# An antibody Fv against a Streptomyces maltotransferase domain-containing protein

The starting design is an antibody Fv set against helices and connecting loops of a maltotransferase domain-containing protein from an unclassified Streptomyces.

Target sequence: GTDRWGAEVTPDAEGLWTYTVEAWGDPVTTWRHHAQIKIPAGMDTELVLEEGARLYERAATEVPSEQRQVLLIAAEHLRDDTRPATARLAAALTPQVDAVLSRYPLRELVTASEPLPLLV

Starting Fv: VH: QVQLQQSGAELMNPGASVKISCKSTGYTATIFFLEWVKQRPGHGLEWMGEILLESVSTNHNEKFKGKAIFTADASSNTAYMELSSLTSEDSAVYYCARDELTDGRRLEYWGQGTLVTVSA VL: DVLMTQTPLSLPVSLGDQASISCRSSQTLSRGNSNYYVEWYLQKPGQSPKLLIYKVSNRFSGVPDRVSGSGSGTDFTLKISRVEAEDLGVYYCFQYGQYPFTFGGGTKLEIK

Co-folded model of the target and the binder:
Amino acid sequence: GTDRWGAEVTPDAEGLWTYTVEAWGDPVTTWRHHAQIKIPAGMDTELVLEEGARLYERAATEVPSEQRQVLLIAAEHLRDDTRPATARLAAALTPQVDAVLSRYPLRELVTASEPLPLLV
Amino acid sequence: QVQLQQSGAELMNPGASVKISCKSTGYTATIFFLEWVKQRPGHGLEWMGEILLESVSTNHNEKFKGKAIFTADASSNTAYMELSSLTSEDSAVYYCARDELTDGRRLEYWGQGTLVTVSA
Amino acid sequence: DVLMTQTPLSLPVSLGDQASISCRSSQTLSRGNSNYYVEWYLQKPGQSPKLLIYKVSNRFSGVPDRVSGSGSGTDFTLKISRVEAEDLGVYYCFQYGQYPFTFGGGTKLEIK
């Protein structure tokens, strides 16, 4: 498909502005996609679940303290070896987890454009 | 403080259905499994299954598949269990239970129980 | 399913006695590690069960030192070193290491 991206920015003053465009990897989203395939298939389940727990712990470091527990609790559920792998995965895919990750995504491999001028 | 509050006692006819509620209060996070336990007089305790509130993912003791349906309303932190095709063997006290943390405890907090009596 | 066999069914005691309750699983509850997922509860008449011990030997908050748990493999034990009136009721063991989670049949601790 197309790799076009857009954003709208409204400067609040006249003059010469500069801006950059940044891109980054979203390793949690990548992991979630792979886990939703591998876990139901019974493939590498313990490795996938431990990888997810570690990713959620990393992601939690980017989250304000009052919301951090959401990701840390999800990581604990991913490691809960008393439950089937599908139940462990489900605890990492709740709407509460989704909301925190949407607001505070873990970023990896950040790249940026050269500064670009904008005259207002 | 964590509390689980269950709906009141039910007197039911054979063949009917009943829905029991369990409301969780005193929690700061909602990513938890809520467990259902049956106690018949003279027969001890039986684990019926569990529900993950936000995702409504369920796991059943196979013995109770087809008898019990678990649902939840995450916005009110309330779980429900519906029992169908009631017989005298369904006369019991039904408990909900959960833990506050995932540090190796399972049935840490218990509701007060809901007595279901199925008339002969 | 893992069968949890609890003995004795009834345990009459005098206050101050030591009490010992056995729970045996039909298979090991560990999957290649040394963790054993066994809880113990006390249920008094008209009340919900209350957690006493988790993961075999860890006392839950507020549980007195006279109550202890031990065991490994398939054999698990709850001990009360000096029985008091508040210890009376029905004790249940519970395994939560393998679906479906299962309870022992119960042991009624009662006065002679």
């Amino acid at each position: 498909g197309t790799d076009r991206w857009g954003a709208e920015v409204t400067p609040d003053a006249e003059g010469l502005w500069t801006y950059t465009v940044e891109a980054w990897g979203d390793p949690v989203t990548t992991w979630r996609h792979h886990a939703q395939i591998k876990i139901p298939a019974g493939m590498d389940t313990e490795l996938v679940l431990e990888e997810g727990a570690r990713l959620y712990e990393r992601a939690a470091t980017e989250v304000p303290s009052e919301q951090r527990q959401v990701l840390l609790i999800a990581a604990e559920h991913l490691r809960d070896d008393t439950r089937p792998a599908t139940a462990r995965l489900a605890a990492a895919l709740t709407p509460q987890v989704d909301a925190v990750l949407s607001r505070y995504p873990l970023r990896e491999l950040v790249t940026a454009s050269e500064p670009l001028p904008l005259l207002v | 403080q964590v509390q689980l509050q269950q709906s009141g006692a039910e007197l039911m006819n054979p063949g009917a259905s009943v829905k029991i509620s369990c409301k969780s209060t005193g929690y700061t996070a909602t990513i938890f499994f809520l467990e259902w336990v049956k106690q018949r007089p003279g027969h001890g305790l039986e684990w019926m299954g569990e529900i993950l509130l936000e995702s409504v993912s369920t796991n059943h003791n196979e013995k109770f598949k087809g008898k019990a349906i678990f649902t939840a309303d995450a916005s009110s932190n309330t779980a429900y269990m519906e029992l169908s095709s009631l017989t005298s063997e369904d006369s019991a006290v039904y408990y909900c239970a959960r833990d506050e943390l995932t540090d190796g405890r399972r049935l840490e907090y218990w509701g007060q129980g809901t007595l279901v009596t199925v008339s002969a | 399913d893992v069968l949890m066999t609890q003995t004795p069914l009834s345990l009459p005691v005098s206050l101050g006695d030591q009490a010992s309750i056995s729970c045996r699983s039909s298979q090991t509850l560990s999957r290649g590690n040394s963790n054993y997922y066994v809880e113990w509860y006390l249920q008094k008449p008209g009340q919900s069960p209350k957690l006493l011990i988790y993961k075999v030997s860890n006392r839950f908050s507020g549980v007195p030192d006279r109550v202890s748990g031990s065991g490994s493999g398939t054999d698990f034990t709850l001990k009360i070193s000096r029985v008091e009136a508040e210890d009376l009721g029905v004790y249940y063991c519970f395994q939560y290491g393998q679906y479906p989670f299962t309870f022992g049949g119960g042991t009624k601790l009662e006065i002679k």

All structures and binding outcomes here are computed, not measured. Numbering is sequential along each chain. Binder residues are marked HC (heavy chain) or LC (light chain), and unmarked residues are the target's.

HC Ile31, Phe33 and Leu52 cover a helical surface that includes Val70, His77 and Ala91, with HC Glu54 beside Thr94 to Gln96. In the target's central loop, Arg83 forms salt bridges with HC Glu35 and Glu50, Asp80 pairs with HC Arg106, and LC Tyr37 and Tyr99 cover Asp81 to Pro84. This Fv is the first working design.

## 1. HC L52Q / LC Y99H

For HC L52Q/LC Y99H, the predicted binding outlook is strongly negative. In CDR-H2, HC Leu52 rests on Ala90, Ala91 and Thr94, whereas glutamine only grazes Thr94. In CDR-L3, histidine keeps Arg83 but loses Pro84. Both substitutions give up nonpolar contact, so either could be responsible.

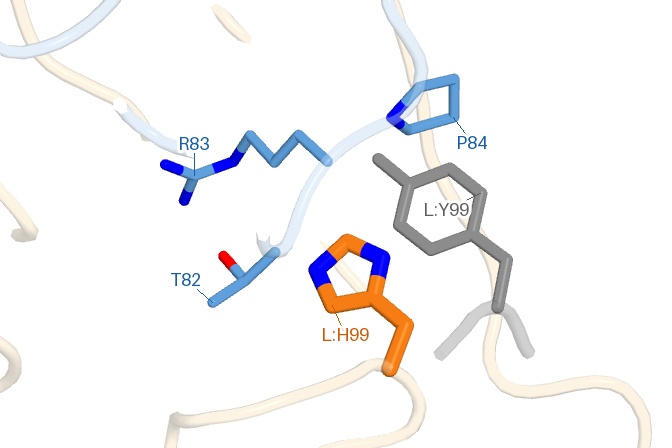
LC Y99H beside Thr82, Arg83 and Pro84, with the old side chain gray, the new one orange and target residues blue. In every panel, a dashed line is a polar contact in that particular model; a bond that most other predictions lack is treated as absent in the text.

## 2. HC T102K/R106Q

With HC T102K/R106Q, the binder is expected to bind less avidly. In CDR-H3, HC Thr102 only brushes Glu76, and lysine finds no steady partner. Glutamine loses HC Arg106's salt bridge to Asp80 and hydrogen bond to Thr82, probably the greater cost.

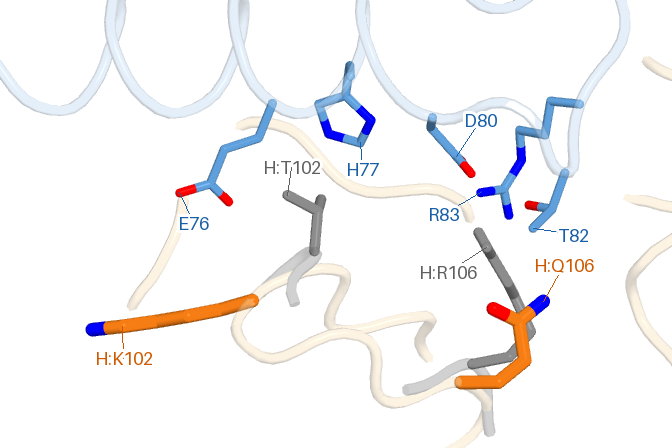
HC R106Q and T102K with Glu76, His77, Asp80, Thr82 and Arg83.

## 3. HC T30E/S57K

The HC T30E/S57K mutant is modelled as a weaker binder than the working design. Position 30, in CDR-H1, stays marginal, while HC Lys57 gains packing on Ala90. HC Glu54, however, loses its hydrogen bonds to Thr94 and the Gln96 backbone, which may outweigh that gain.

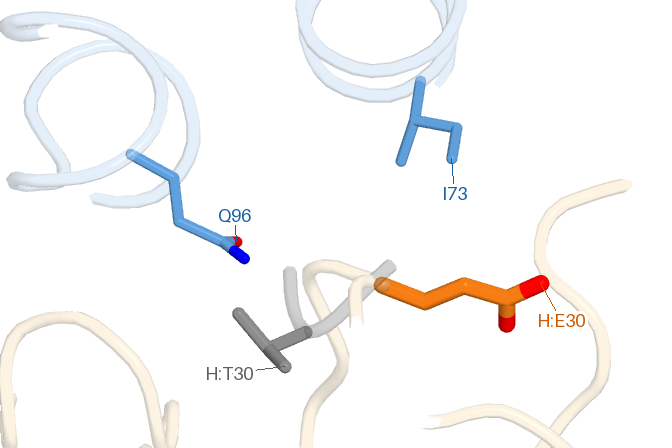
HC T30E near Ile73 and Gln96.

## 4. HC T28L

Introducing HC T28L raises predicted affinity. Threonine makes no steady contact from this CDR-H1 position, while leucine lightly touches Gln69, Val70, Ile73 and Gln96. HC Phe32 gains Ile73 and HC Phe33 gains Ala91, though CDR-H2 sheds some contact. The benefit may be better seating of the loop on a hydrophobic helix face. This becomes the working design.

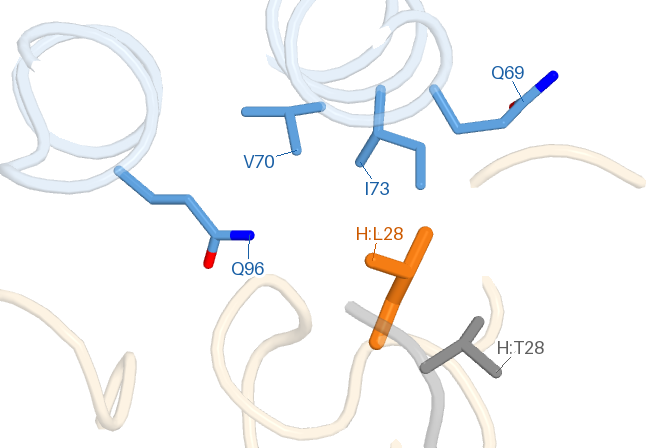
HC T28L with Gln69, Val70, Ile73 and Gln96.

## 5. HC Y27F / LC Y99N

Binding of the HC Y27F/LC Y99N mutant is predicted to be impaired. HC Tyr27 packs on Gln69, a contact phenylalanine does not hold. Asparagine gives up LC Tyr99's hydrogen bond to Arg83 and its packing on Arg83 and Pro84. CDR-H1 also loses contact with Ile73, so the cause is hard to assign.

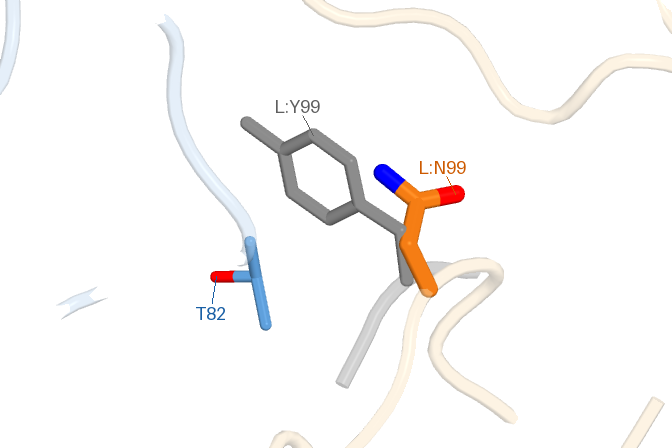
LC Y99N near Thr82, with the old binder laid onto the new pose.

## 6. HC R106A / LC R31Q

HC R106A/LC R31Q sends predicted binding sharply downward. HC Arg106 engages Asp80 and Thr82, and LC Arg31, in CDR-L1, hydrogen-bonds to the Asp81 backbone. The mutant cannot be placed reliably, so its contacts are unknown. Removing positive charge beside these aspartates is a plausible cause.

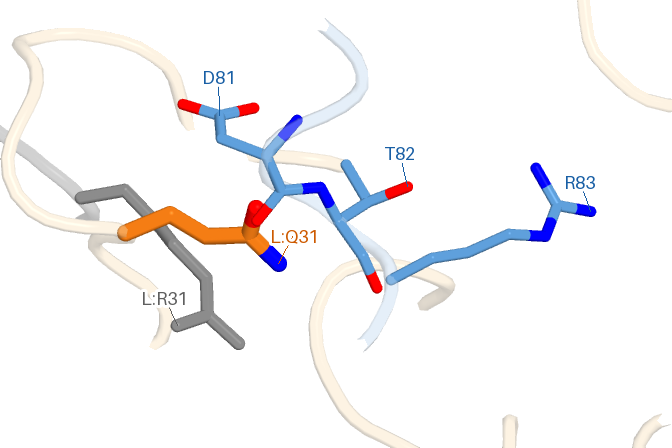
LC R31Q with Asp81, Thr82 and Arg83, the mutant laid onto the earlier design's pose.

## 7. HC N59L

For HC N59L, the computed binding outlook is negative. This CDR-H2 asparagine just reaches Ala87, while leucine packs on Pro84, and HC Ile31 gains Val70. These apparent gains do not explain the result.

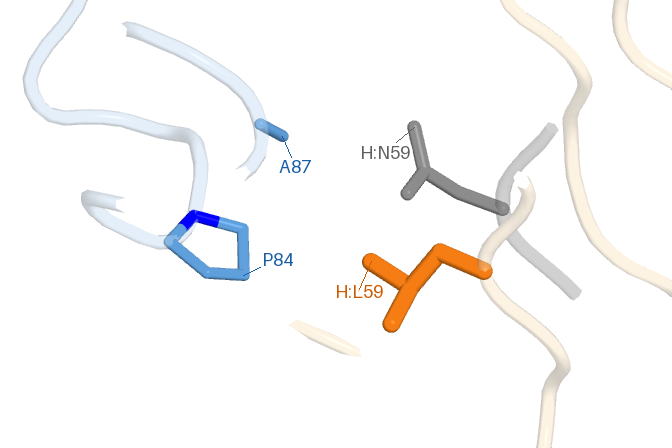
HC N59L near Pro84 and Ala87.

## 8. HC L101E / LC Y37F

With HC L101E/LC Y37F, the binder is predicted to hold the target less tightly. HC Leu101, in CDR-H3, lies on Glu76, His77 and Asp80. Glutamate makes no steady contact there, perhaps repelled by the acids. Phenylalanine keeps Thr82 but lacks the hydroxyl that LC Tyr37 offers Asp81.

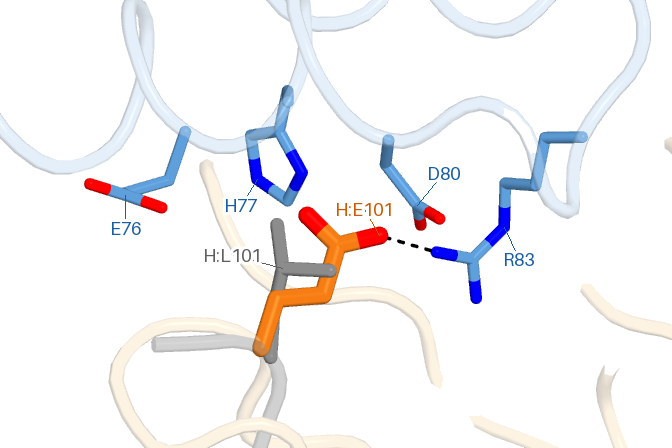
HC L101E with Glu76, His77, Asp80 and Arg83.

## 9. HC Y27Q/S55R

Against the working design, HC Y27Q/S55R is a weaker binder in the model. Where HC Ser55 skims Thr94 and Pro95, arginine packs on Ala90 and Leu93 and hydrogen-bonds to the Leu93 backbone. But glutamine loses Gln69, and HC Phe32 comes off Ile73, possibly masking a benefit from the arginine.

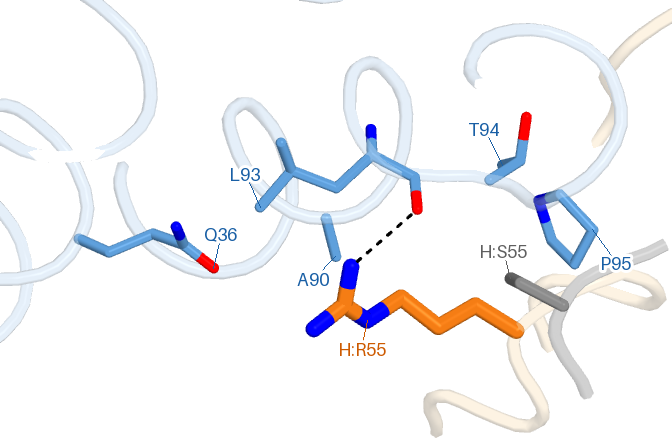
HC S55R with Gln36, Ala90, Leu93, Thr94 and Pro95.

## 10. HC Y27A

Introducing HC Y27A alone lowers predicted affinity. The Gln69 contact disappears, HC Phe32 again leaves Ile73, and HC Phe33 leaves Ala91. Since phenylalanine and glutamine also lose Gln69, tyrosine's ring and hydroxyl may together steady CDR-H1.

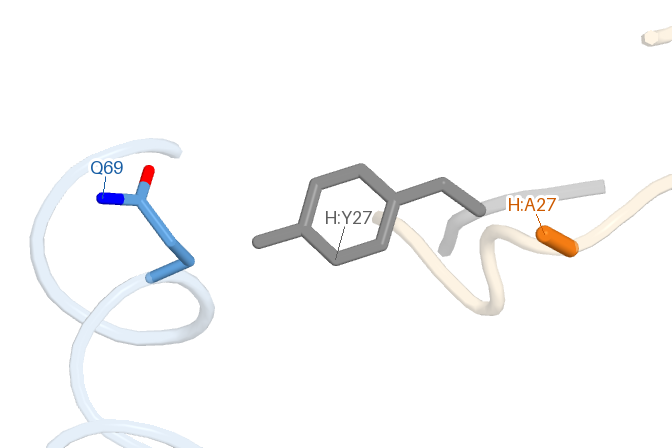
HC Y27A beside Gln69.

## 11. HC E35S

In the HC E35S mutant, predicted binding is severely impaired. Serine, short and neutral, cannot replace this CDR-H1 glutamate's salt bridge to Arg83, and LC Phe101 also loses Arg83. As a lone substitution, it argues that this charge pair is central.

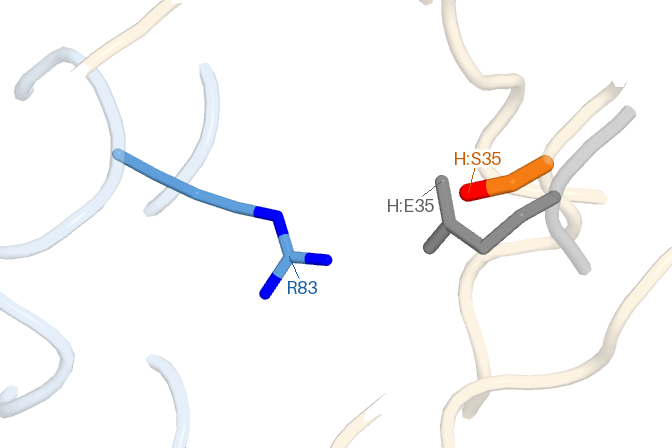
HC E35S beside Arg83.

## 12. HC I31L/E54D

HC I31L/E54D moves predicted binding upward. Leucine keeps isoleucine's contacts with Ile73 and Gln96 and its main-chain hydrogen bond to His77, and adds Val70. The shorter aspartate gives up Pro95 but hydrogen-bonds to Thr94 as well as the Gln96 backbone. HC Leu28 also settles onto Ile73. Either refinement of fit could be helping, and both enter the working design.

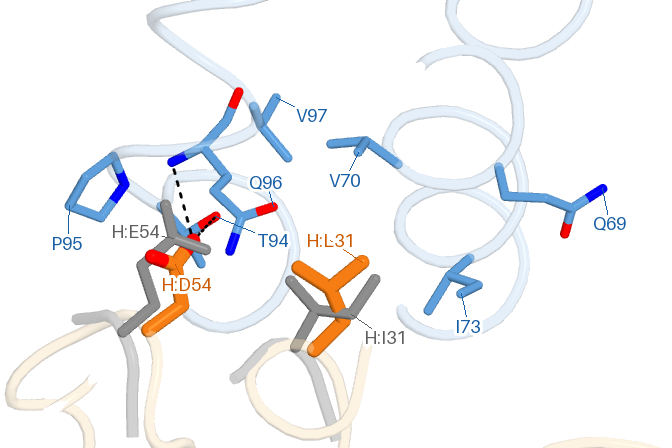
HC E54D and I31L with Gln69, Val70, Ile73 and Thr94 through Val97.

## 13. HC L101I

For HC L101I, the predicted binding outlook is about neutral. Isoleucine keeps Glu76 and His77 and adds Asp80, suggesting that either aliphatic shape fits. The working design retains leucine.

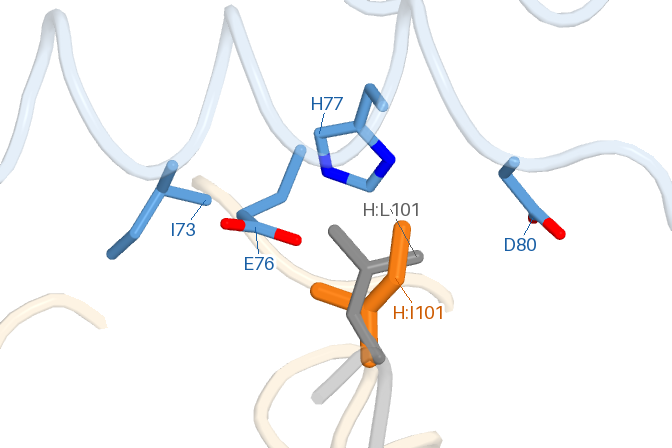
HC L101I with Ile73, Glu76, His77 and Asp80.

## 14. HC F33S

With HC F33S, the binder is expected to bind far less avidly. The CDR-H1 ring spans His77, Arg83 and Ala91, bridging the helices and central loop. Serine yields no trustworthy pose, probably because it leaves the middle of the interface unfilled.

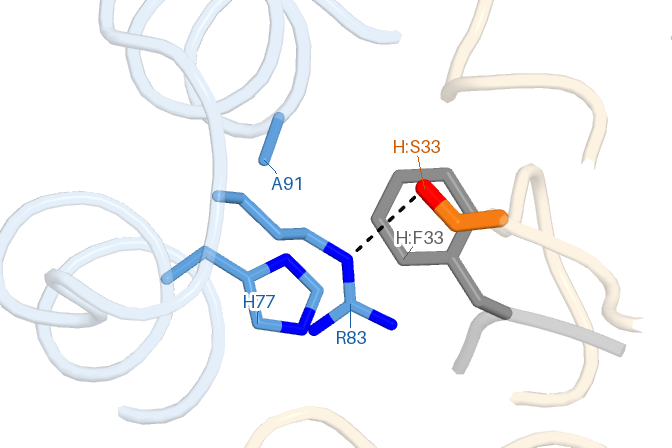
HC F33S with His77, Arg83 and Ala91.

## 15. HC L31I/L52N

The HC L31I/L52N mutant is modelled as a much weaker binder. Returning to isoleucine loses Val70, and HC Leu28 comes off Ile73. Asparagine trades HC Leu52's packing on Ala91 for glancing contacts. As with glutamine earlier, an amide seems ill suited to this nonpolar spot, though neither is tested alone.

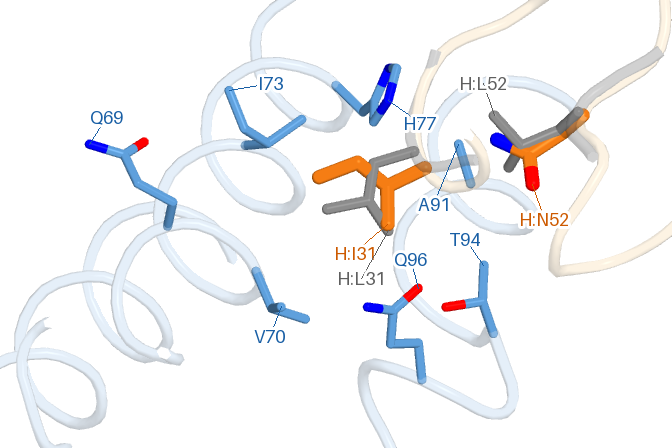
HC L31I and L52N with Gln69, Val70, Ile73, His77, Ala91, Thr94 and Gln96.

## 16. HC S55N/D99E

Introducing HC S55N/D99E raises predicted affinity. Asparagine keeps serine's packing on Thr94 and adds hydrogen bonds to the Ala90 and Leu93 backbone. In CDR-H3, glutamate, like aspartate, pairs with Arg83 while lying close to the like charge of Asp80. The new hydrogen bonds are the visible gain, but the substitutions' contributions cannot be separated. Both are kept.

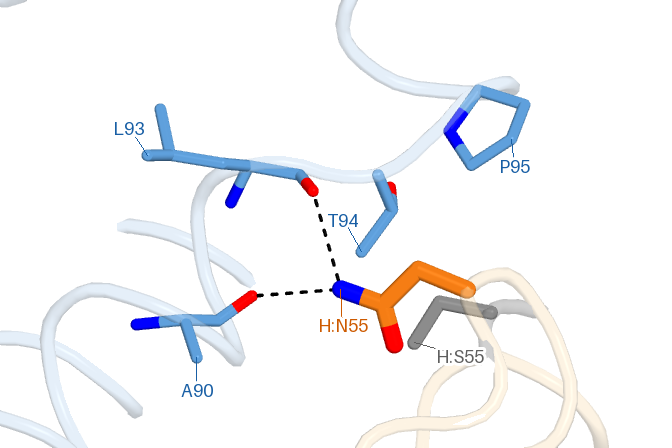
HC S55N with Ala90, Leu93, Thr94 and Pro95.

## The best design and what the target wants

The best design carries HC T28L/I31L/E54D/S55N/D99E with the light chain unchanged. Its interface is confidently modelled, and it is predicted to bind far better than the start.

Final Fv: VH: QVQLQQSGAELMNPGASVKISCKSTGYLATLFFLEWVKQRPGHGLEWMGEILLDNVSTNHNEKFKGKAIFTADASSNTAYMELSSLTSEDSAVYYCAREELTDGRRLEYWGQGTLVTVSA VL: DVLMTQTPLSLPVSLGDQASISCRSSQTLSRGNSNYYVEWYLQKPGQSPKLLIYKVSNRFSGVPDRVSGSGSGTDFTLKISRVEAEDLGVYYCFQYGQYPFTFGGGTKLEIK

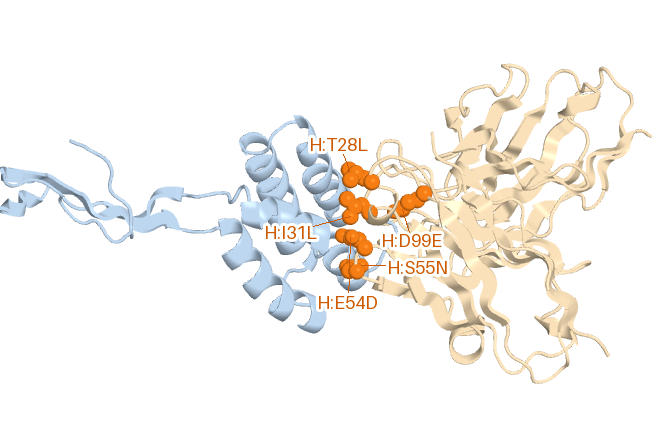
The final complex, target pale blue and binder pale orange, with side chains that differ from the start as orange spheres.

At the central loop, the predictions favor complementary charge: acids at HC 35, 50 and 99 around Arg83, and arginine at HC 106 for Asp80. LC Tyr37, LC Tyr99 and LC Arg31 look worth keeping, although each was changed only alongside another residue.

On the helices, they favor hydrophobic cover: phenylalanine at HC 33, leucines at HC 28 and 31 over Val70 and Ile73, leucine at HC 52 on Ala91, and leucine or isoleucine at HC 101. Tyrosine is preferred at HC 27, against Gln69. From Ala90 to Gln96, short polar side chains, HC Asp54 and Asn55, suit the available hydrogen-bonding groups.

The predictions argue against shrinking HC Tyr27, Phe33 or Glu35 and, more tentatively, against amides at HC 52, an acid at HC 101, or removing the arginines that face Asp80 and Asp81. Extra contact alone is no guarantee, as leucine at HC 59 shows.